Biochemist: The target is an NTR domain-containing protein from Mytilus: MRTMMIYSSLLVICCFVISEQSCLCGGYWYTQEIVCQSKLVIEATIESFLENDYYKKYQISVTKIYKGKGEYDTLTDKTTLETPNSYLVCGALGLKVGSSYILTASIRNGKMTIITCDLKVEVSKATNTMLEGLAGKYEENCDCQPPNDFDEQIVLWRTNKQHCGYPHCRINRDAVCARDKNYQCKMFVIH

The starting design is an 84-residue minibinder: RRRMTPEEALQRKLQSPQYPQILEALKEGVAKGMSEELLLDHVGIRTPYFIPGLRYYDVDDEEMEEYALKYFRDVIREIAREAQ

Predicted structure:
């Protein structure tokens, strides 16, 4: 098999594996980036679901709001989490009834929507770093830019204090991209 | 934050590795008999993920969605015509 030689470092080689993702999300996302881009970050229990040929509608109980309380208060339906009923358009079809999740969501027509690209972490499996991030460190640092596998961001991160550097080979998805003492964004694992 | 027009945002989306996957999803949806309206709703649900790094720009979300849906309506109609 031909070894791919790249100008940069061994870190670029390690990130090569990520490109095989099957969902239409276009690469991988650090937890912080998902949180910063999302309107809502909540903790919810999946109570039941209904579905037709086109949508799966989870009935949920929201137990905590990490981000987007104002947006949440505008919802006309606070109990439905809707997703396309097809993996073809990245429907989030695997949420288990009876389980509690940390979720990101969008709002459309007064309802919460979710797709595969959203955060969907069982509460029991959340890392300490993620919980500290959700407690405020992700949102406080949305002006820092975690590594991104797209476009001109790769060039910018090498010359810009707002960028947290190169993608890590062994992804610590929950790490916080935050400013250090020199006002430079770097990745941290929090304990 | 730098202001980004809906047209600039869409142009970045069209150049992303994600776009061919969206196009294939639309083709499969048409082949499965999904209506134009349903396909557009599924595209709209994905709007927050259209542009990598969107949060680094000041973009009007409603304008962006309107422009994207207008563009994809034409794409869906072309796919449907070719399938006949």
């Amino acid at each position: 098999m031909r070894t791919m030689m790249i100008y940069s470092s061994l870190l670029v080689i390690c990130c090569f594996v990520i490109s095989e993702q099957s969902c239409l999300c276009g690469g991988y996302w650090y937890t912080q980036e998902i949180v910063c881009q999302s309107k809502l970050v909540i903790e919810a229990t999946i109570e039941s679901f209904l579905e037709n040929d086109y949508y799966k509608k989870y009935q949920i109980s929201v137990t905590k709001i990490y981000k987007g309380k104002g947006e949440y208060d505008t919802l006309t339906d606070k109990t439905t989490l809707e997703t396309p009923n097809s993996y073809l358009v990245c429907g989030a079809l695997g949420l288990k009834v009876g389980s509690s999740y940390i979720l990101t969501a969008s709002i459309r027509n007064g309802k919460m929507t979710i797709i595969t690209c959203d955060l969907k972490v069982e509460v029991s499996k959340a890392t300490n770093t993620m919980l500290e991030g959700l407690a405020g460190k992700y949102e406080e640092n949305c002006d820092c830019q975690p590594p991104n596998d797209f476009d001109e961001q790769i060039v910018l991160w090498r010359t810009n204090k707002q960028h947290c550097g190169y993608p890590h080979c062994r992804i610590n998805r929950d790490a916080v991209c935050a400013r250090d003492k020199n006002y430079q964004c770097k990745m941290f694992v929090i304990h | 934050r730098r202001r980004m027009t809906p047209e600039e945002a869409l142009q970045r989306k069209l150049q992303s590795p994600q776009y061919p996957q969206i196009l294939e999803a639309l083709k499969e949806g048409v082949a499965k008999g999904m209506s134009e309206e349903l396909l557009l709703d599924h595209v709209g649900i994905r709007t927050p993920y259209f542009i990598p790094g969107l949060r680094y720009y000041d973009v009007d979300d409603e304008e962006m969605e309107e422009y994207a849906l207008k563009y994809f309506r034409d794409v869906i109609r072309e796919i449907a015509r070719e399938a006949q």

Where do they meet?

Structural biologist: All the structures and outcomes here are computed, not measured. The binder's third helix lies against target Y54, Y55, P84 and V89, and binder D41 and E65 form salt bridges with target R108. The loop after that helix reaches target I115, C117, D118 and Q37, while the second helix covers target L24 and L88.

Biochemist: Each step mutates the baseline, the best design so far. Does R46P/G53M/R55G compromise binding?

Structural biologist: Yes, it is predicted to, so the baseline stays. Binder R46 hydrogen-bonds to the backbone of target L24, binder R55 to that of target C142 and C144, and binder G53 grazes target E33. The mutant has no reliable pose. Losing both arginines or putting proline in a helix could hurt, but the causes can't be separated.

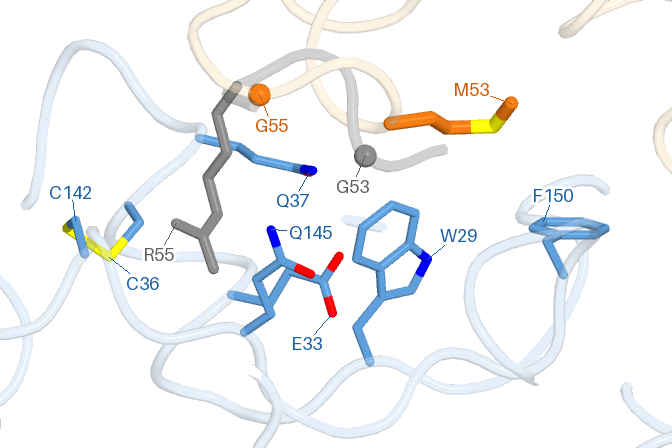
R55G and G53M overlaid on the earlier pose near target E33, Q37 and C142, with old side chains gray, new ones orange and target residues blue. Here and below, any dashes link polar atoms that lie close in one sampled model; a bond that most other predictions lack is treated as absent in the text.

Biochemist: Would the binder bind better or worse after I51R?

Structural biologist: Worse, by prediction, and it is dropped. Binder I51 is a loop residue with no consistent target contact, and the mutant can't be placed with confidence, so contacts don't explain this.

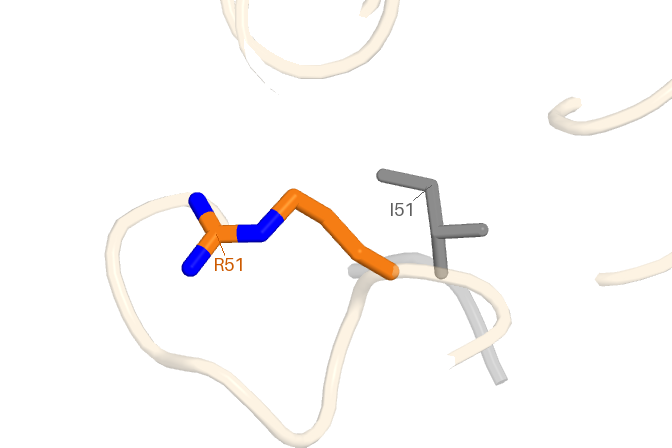
I51R, with no target residue close enough to be drawn.

Biochemist: Would ordering Y49N give me a better binder?

Structural biologist: No, expect a worse one. Binder Y49, in the same loop, rests on target I115 and C117 and hydrogen-bonds to D118. The mutant's pose is uncertain, but asparagine is probably too small and polar to cover that hydrophobic patch.

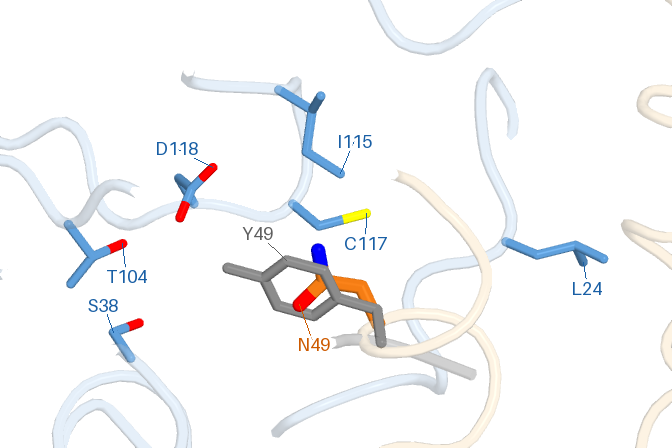
Y49N beside target I115, C117 and D118.

Biochemist: Does E24R/I45F/Y49F improve binding over the baseline?

Structural biologist: Yes, predicted binding improves greatly, and this becomes the baseline. In the third helix, binder I45 touches target P84 and R108; F45 keeps both and adds Y55, E82, T83, T113 and I115. Binder F49 gives up the hydrogen bond but packs against target Y28, I115, C117 and D118. Binder R24 just brushes target L88, where E24 has no steady partner. Hydrogen bonds also appear from binder H42 to the target Y54 backbone, and from the binder G53 backbone to target E33. No single mutation can take the credit.

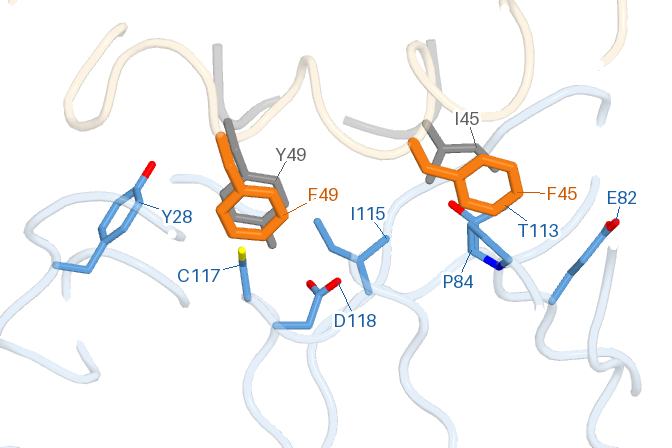
Y49F and I45F among target Y28, P84, T113, I115 and D118.

Biochemist: Would you expect H42E to destabilise the complex?

Structural biologist: Yes, the predicted loss is severe, so histidine stays. Besides its hydrogen bond, binder H42 nestles against target Y54, Y55 and P84. Glutamate yields no dependable pose; presumably a negative charge is a poor substitute for a ring on this largely nonpolar surface.

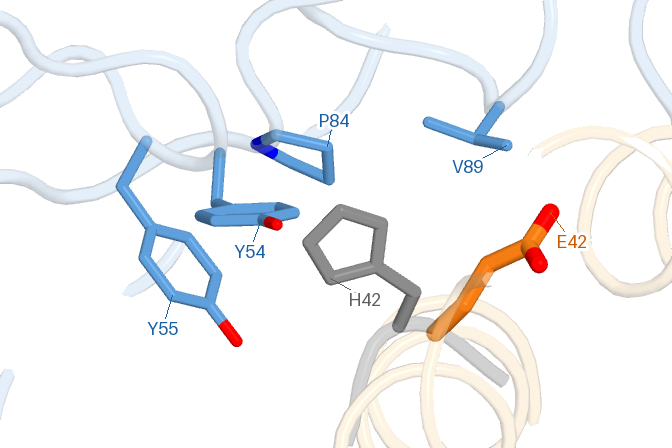
H42E with target Y54, Y55, P84 and V89.

Biochemist: Would D41L/R46Y/P52A be a stronger or weaker candidate?

Structural biologist: Much weaker in the model, and it is discarded. Binder D41 hydrogen-bonds to target Y55 and pairs with R108, while binder R46 and P52 lean on target C90 and Y28, respectively. Leucine can't make aspartate's polar bonds, but with no trustworthy pose and simultaneous changes, that is only one possible cause.

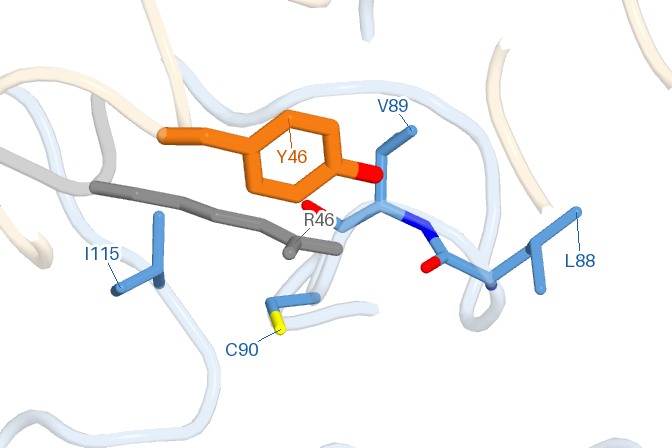
R46Y overlaid on the earlier pose near target L88, V89, C90 and I115.

Biochemist: Does L38I compromise binding?

Structural biologist: No, it's a predicted improvement and joins the baseline. Both side chains reach from the third helix to target Y54 and Y55. Isoleucine's branching may fit those rings better, though the unchanged partners don't show why. Elsewhere, binder R12 regains a salt bridge, and binder Y57 a hydrogen bond, with target E152.

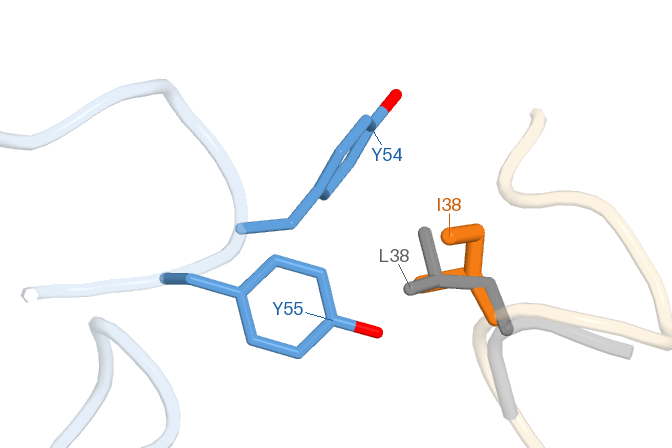
L38I against target Y54 and Y55.

Biochemist: Better or worse after M34T?

Structural biologist: Far worse, the prediction says, so methionine remains. Binder M34, in the loop before the third helix, lies on target Y54. No convincing pose emerges with threonine, which may be too short and polar to cover that ring.

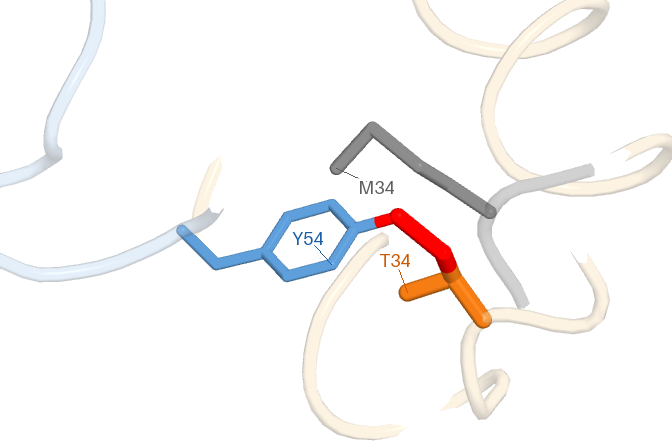
M34T next to target Y54.

Biochemist: Would ordering the reversion F49Y give me a better binder?

Structural biologist: No, expect an equivalent one; F49 stays. Both rings contact target Y28, I115, C117 and D118. Tyrosine loses a contact with target Q37 and restores the hydrogen bond to D118, suggesting that the ring matters more than the hydroxyl.

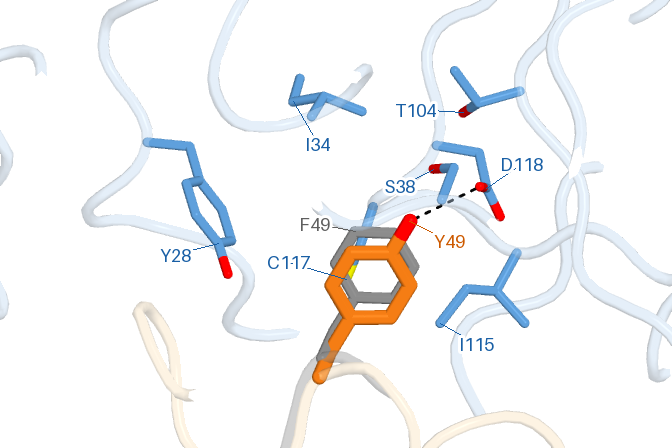
F49Y with target Y28, I115, C117 and D118.

Biochemist: Does the reversion F45I improve binding?

Structural biologist: No, computed binding is on a par, and F45 stays. Isoleucine keeps only target P84, R108 and I115, while binder F49 picks up target I34. Phenylalanine's wider reach therefore seems dispensable. Neither reversion alone undoes the gain from E24R/I45F/Y49F, so its source remains unresolved.

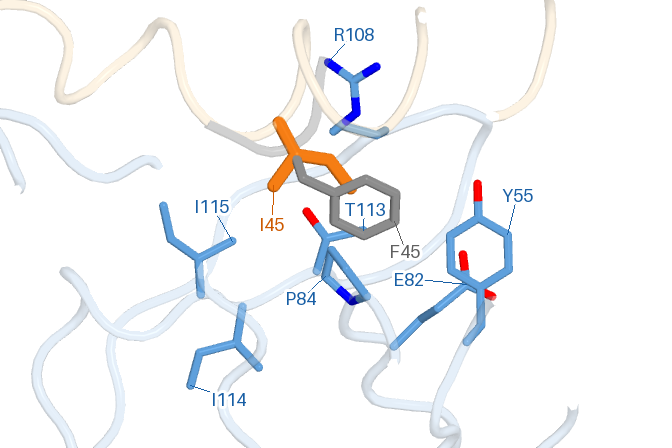
F45I among target Y55, P84, R108 and I115.

Biochemist: Would you expect Y56R to destabilise the complex?

Structural biologist: No, the modelled complex is stabilised, and R56 is carried forward. In the binder's loop, Y56 hydrogen-bonds to target E33 and touches Q145. Arginine still touches Q145, forms a salt bridge with E33, and hydrogen-bonds to target N148 and the P146 backbone. A long, positive donor plausibly suits this acidic, polar spot. Binder F49 and P52 also gain target W29, while binder P48 loses its bond to target Q37 and binder P52 leaves target F150.

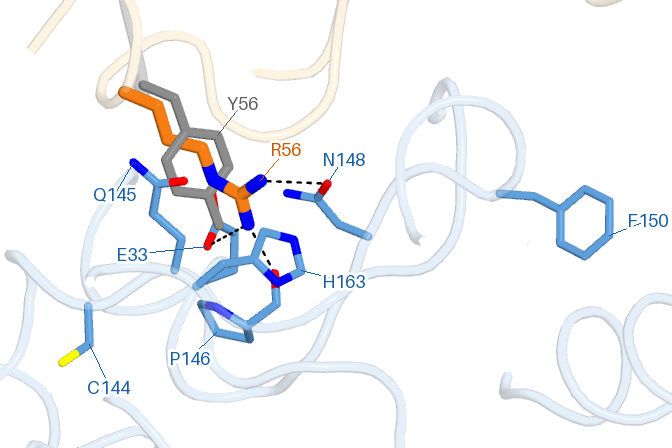
Y56R near target E33, Q145, P146 and N148.

Biochemist: Is E28V/G44E/G53Y a stronger or weaker candidate?

Structural biologist: Far weaker by prediction, so it is set aside. Binder V28 touches target L88 as E28 does. Binder E44 trades glycine's backbone hydrogen bond with target R108 for packing and a salt bridge. Binder Y53 loses the backbone bond to target E33 and lies on G26 and Y28. The whole binder shifts, its loop losing target W29. Perhaps the glycines allow a close approach that side chains obstruct, but no mutation is isolated.

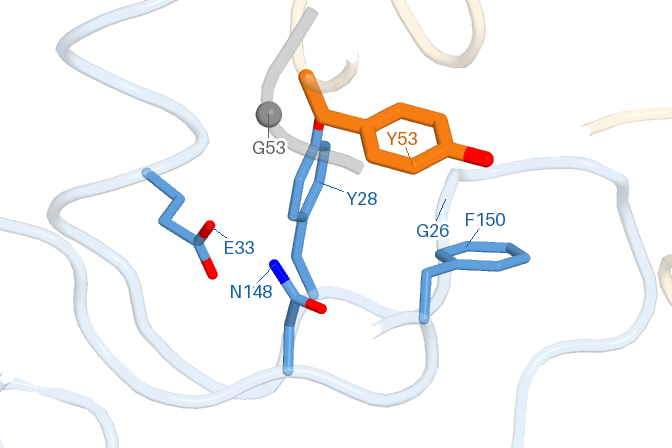
G53Y near target G26, Y28 and E33.

Biochemist: Does I51Y compromise binding?

Structural biologist: Yes, heavily in the model, and I51 stays. That binder residue only skims target W29, and the mutant has no credible pose. A bulky ring might disturb the loop, but the contacts offer no clear explanation.

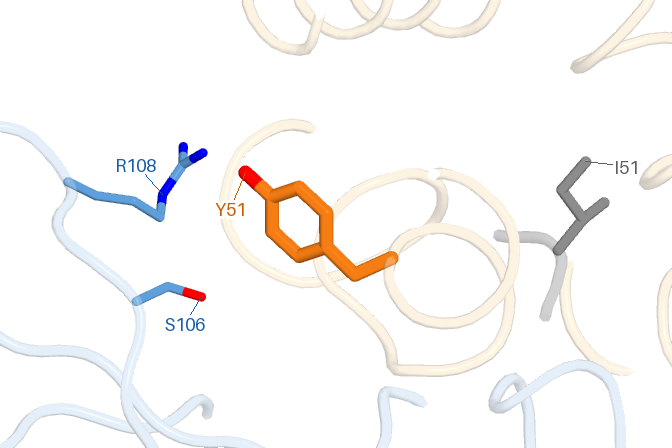
I51Y overlaid on the earlier pose, with target S106 and R108.

Biochemist: Would binding be better or worse after A25I/D41Q/F49Q?

Structural biologist: Much worse, as computed, leaving the baseline unchanged. Binder A25 sits against target L88, binder D41 bonds to target Y55 and R108, and binder F49 contacts target W29, I34, I115, C117 and D118. The mutant's placement is unresolved. Crowding, the lost charge and the lost ring could each contribute.

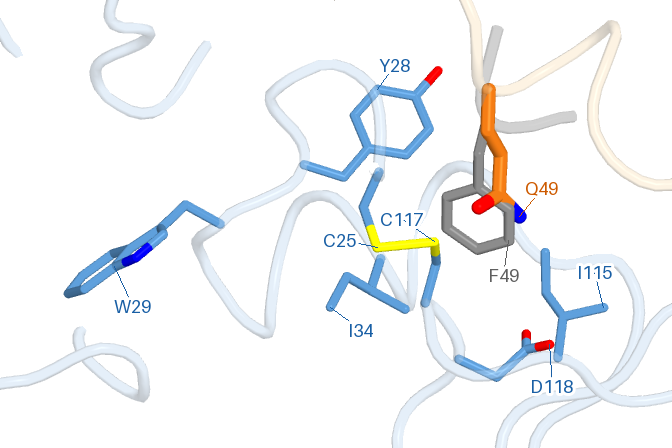
F49Q among target W29, I34, I115, C117 and D118.

Biochemist: Would ordering L69K give me a better binder?

Structural biologist: Yes, a better one is predicted, and it becomes the baseline. Binder L69, in the fourth helix, has no lasting target contact. Lysine lands near target R108, a like charge, which doesn't explain a gain. The effect may be indirect: binder D61 gains a salt bridge with target K39, binder D41 a backbone hydrogen bond to target R108, and binder Q21 a contact with target L24. Meanwhile, loop contacts with target G26, W29 and C36 are lost.

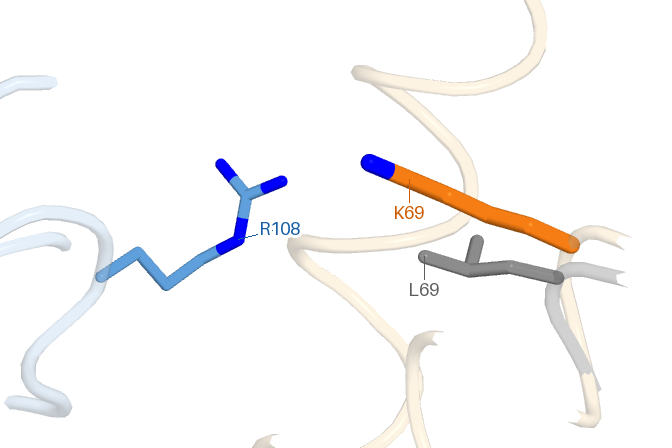
L69K near target R108.

Biochemist: Does H42F improve binding over that baseline?

Structural biologist: No, predicted binding is comparable, so H42 stays. Phenylalanine exchanges the hydrogen bond to target Y54 for packing against it, and keeps Y55, P84 and V89. Given the glutamate result, a ring seems more important here than that bond.

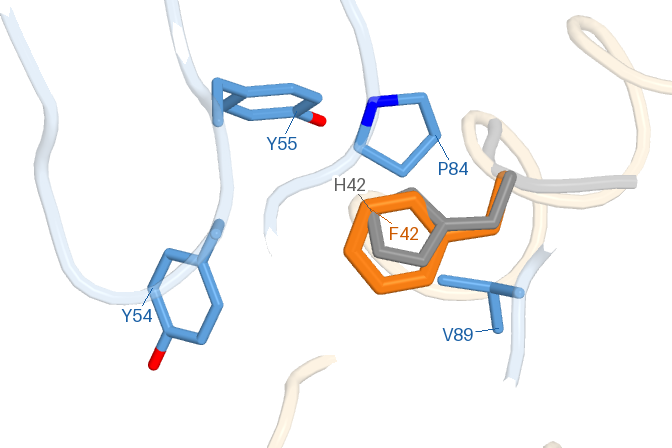
H42F against target Y54, Y55, P84 and V89.

Biochemist: Would you expect I51R to destabilise the complex on this baseline?

Structural biologist: No, modelled stability stays about the same, and I51 is kept. Either residue hydrogen-bonds to target Y28 through its own backbone, though in the mutant binder R56 loses its salt bridge with target E33. The same mutation sets the starting design back, so its effect apparently depends on the surrounding sequence.

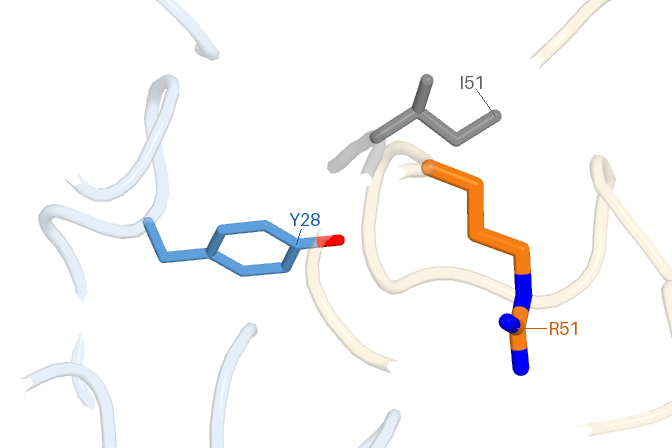
I51R beside target Y28.

Biochemist: Would F45R be a stronger or weaker candidate?

Structural biologist: Far weaker, the model suggests, and it is dropped. Binder F45 spans a patch including target Y55, P84, R108 and I115; arginine keeps only R108, placing positive charges together. The binder shifts, losing the contact of its M34 with target Y54 and the hydrogen bonds of its D41 with target Y55 and R108. Since isoleucine is tolerated, repulsion and lost hydrophobic packing are the likely causes.

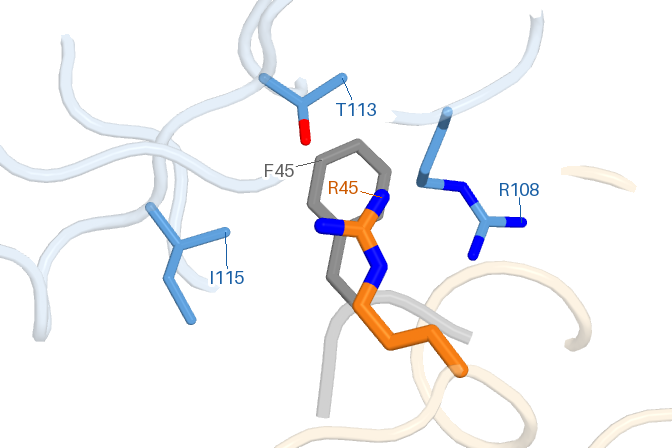
F45R with the old binder overlaid on the new pose, near target R108, T113 and I115.

Biochemist: Which design is best overall?

Structural biologist: The one carrying E24R/L38I/I45F/Y49F/Y56R/L69K, predicted to bind far better than the start: RRRMTPEEALQRKLQSPQYPQILRALKEGVAKGMSEEILLDHVGFRTPFFIPGLRRYDVDDEEMEEYAKKYFRDVIREIAREAQ

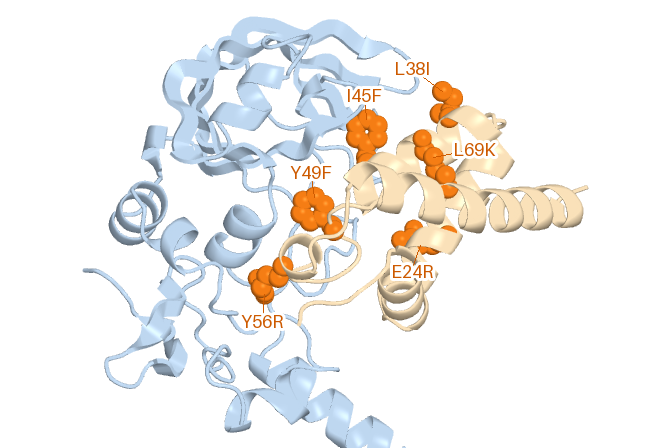
The final complex, with the target pale blue, the binder pale orange and side chains that differ from the start as orange spheres.

Biochemist: What does this target want from a binder?

Structural biologist: The predictions favor nonpolar packing around target Y54, Y55 and P84: methionine at binder position 34, isoleucine over leucine at 38, histidine or phenylalanine at 42, and phenylalanine or isoleucine at 45. In the binder's loop, they favor phenylalanine or tyrosine at 49, over target I115 and C117, and arginine at 56, facing target E33. Lysine at binder 69 helps for unclear reasons.

They disfavor glutamate at binder 42, arginine at 45, small polar residues at 34 or 49, and tyrosine at 51. Binder D41, G44, R46, G53 and R55 look prudent to keep, though the evidence comes only from their contacts and from combined mutations.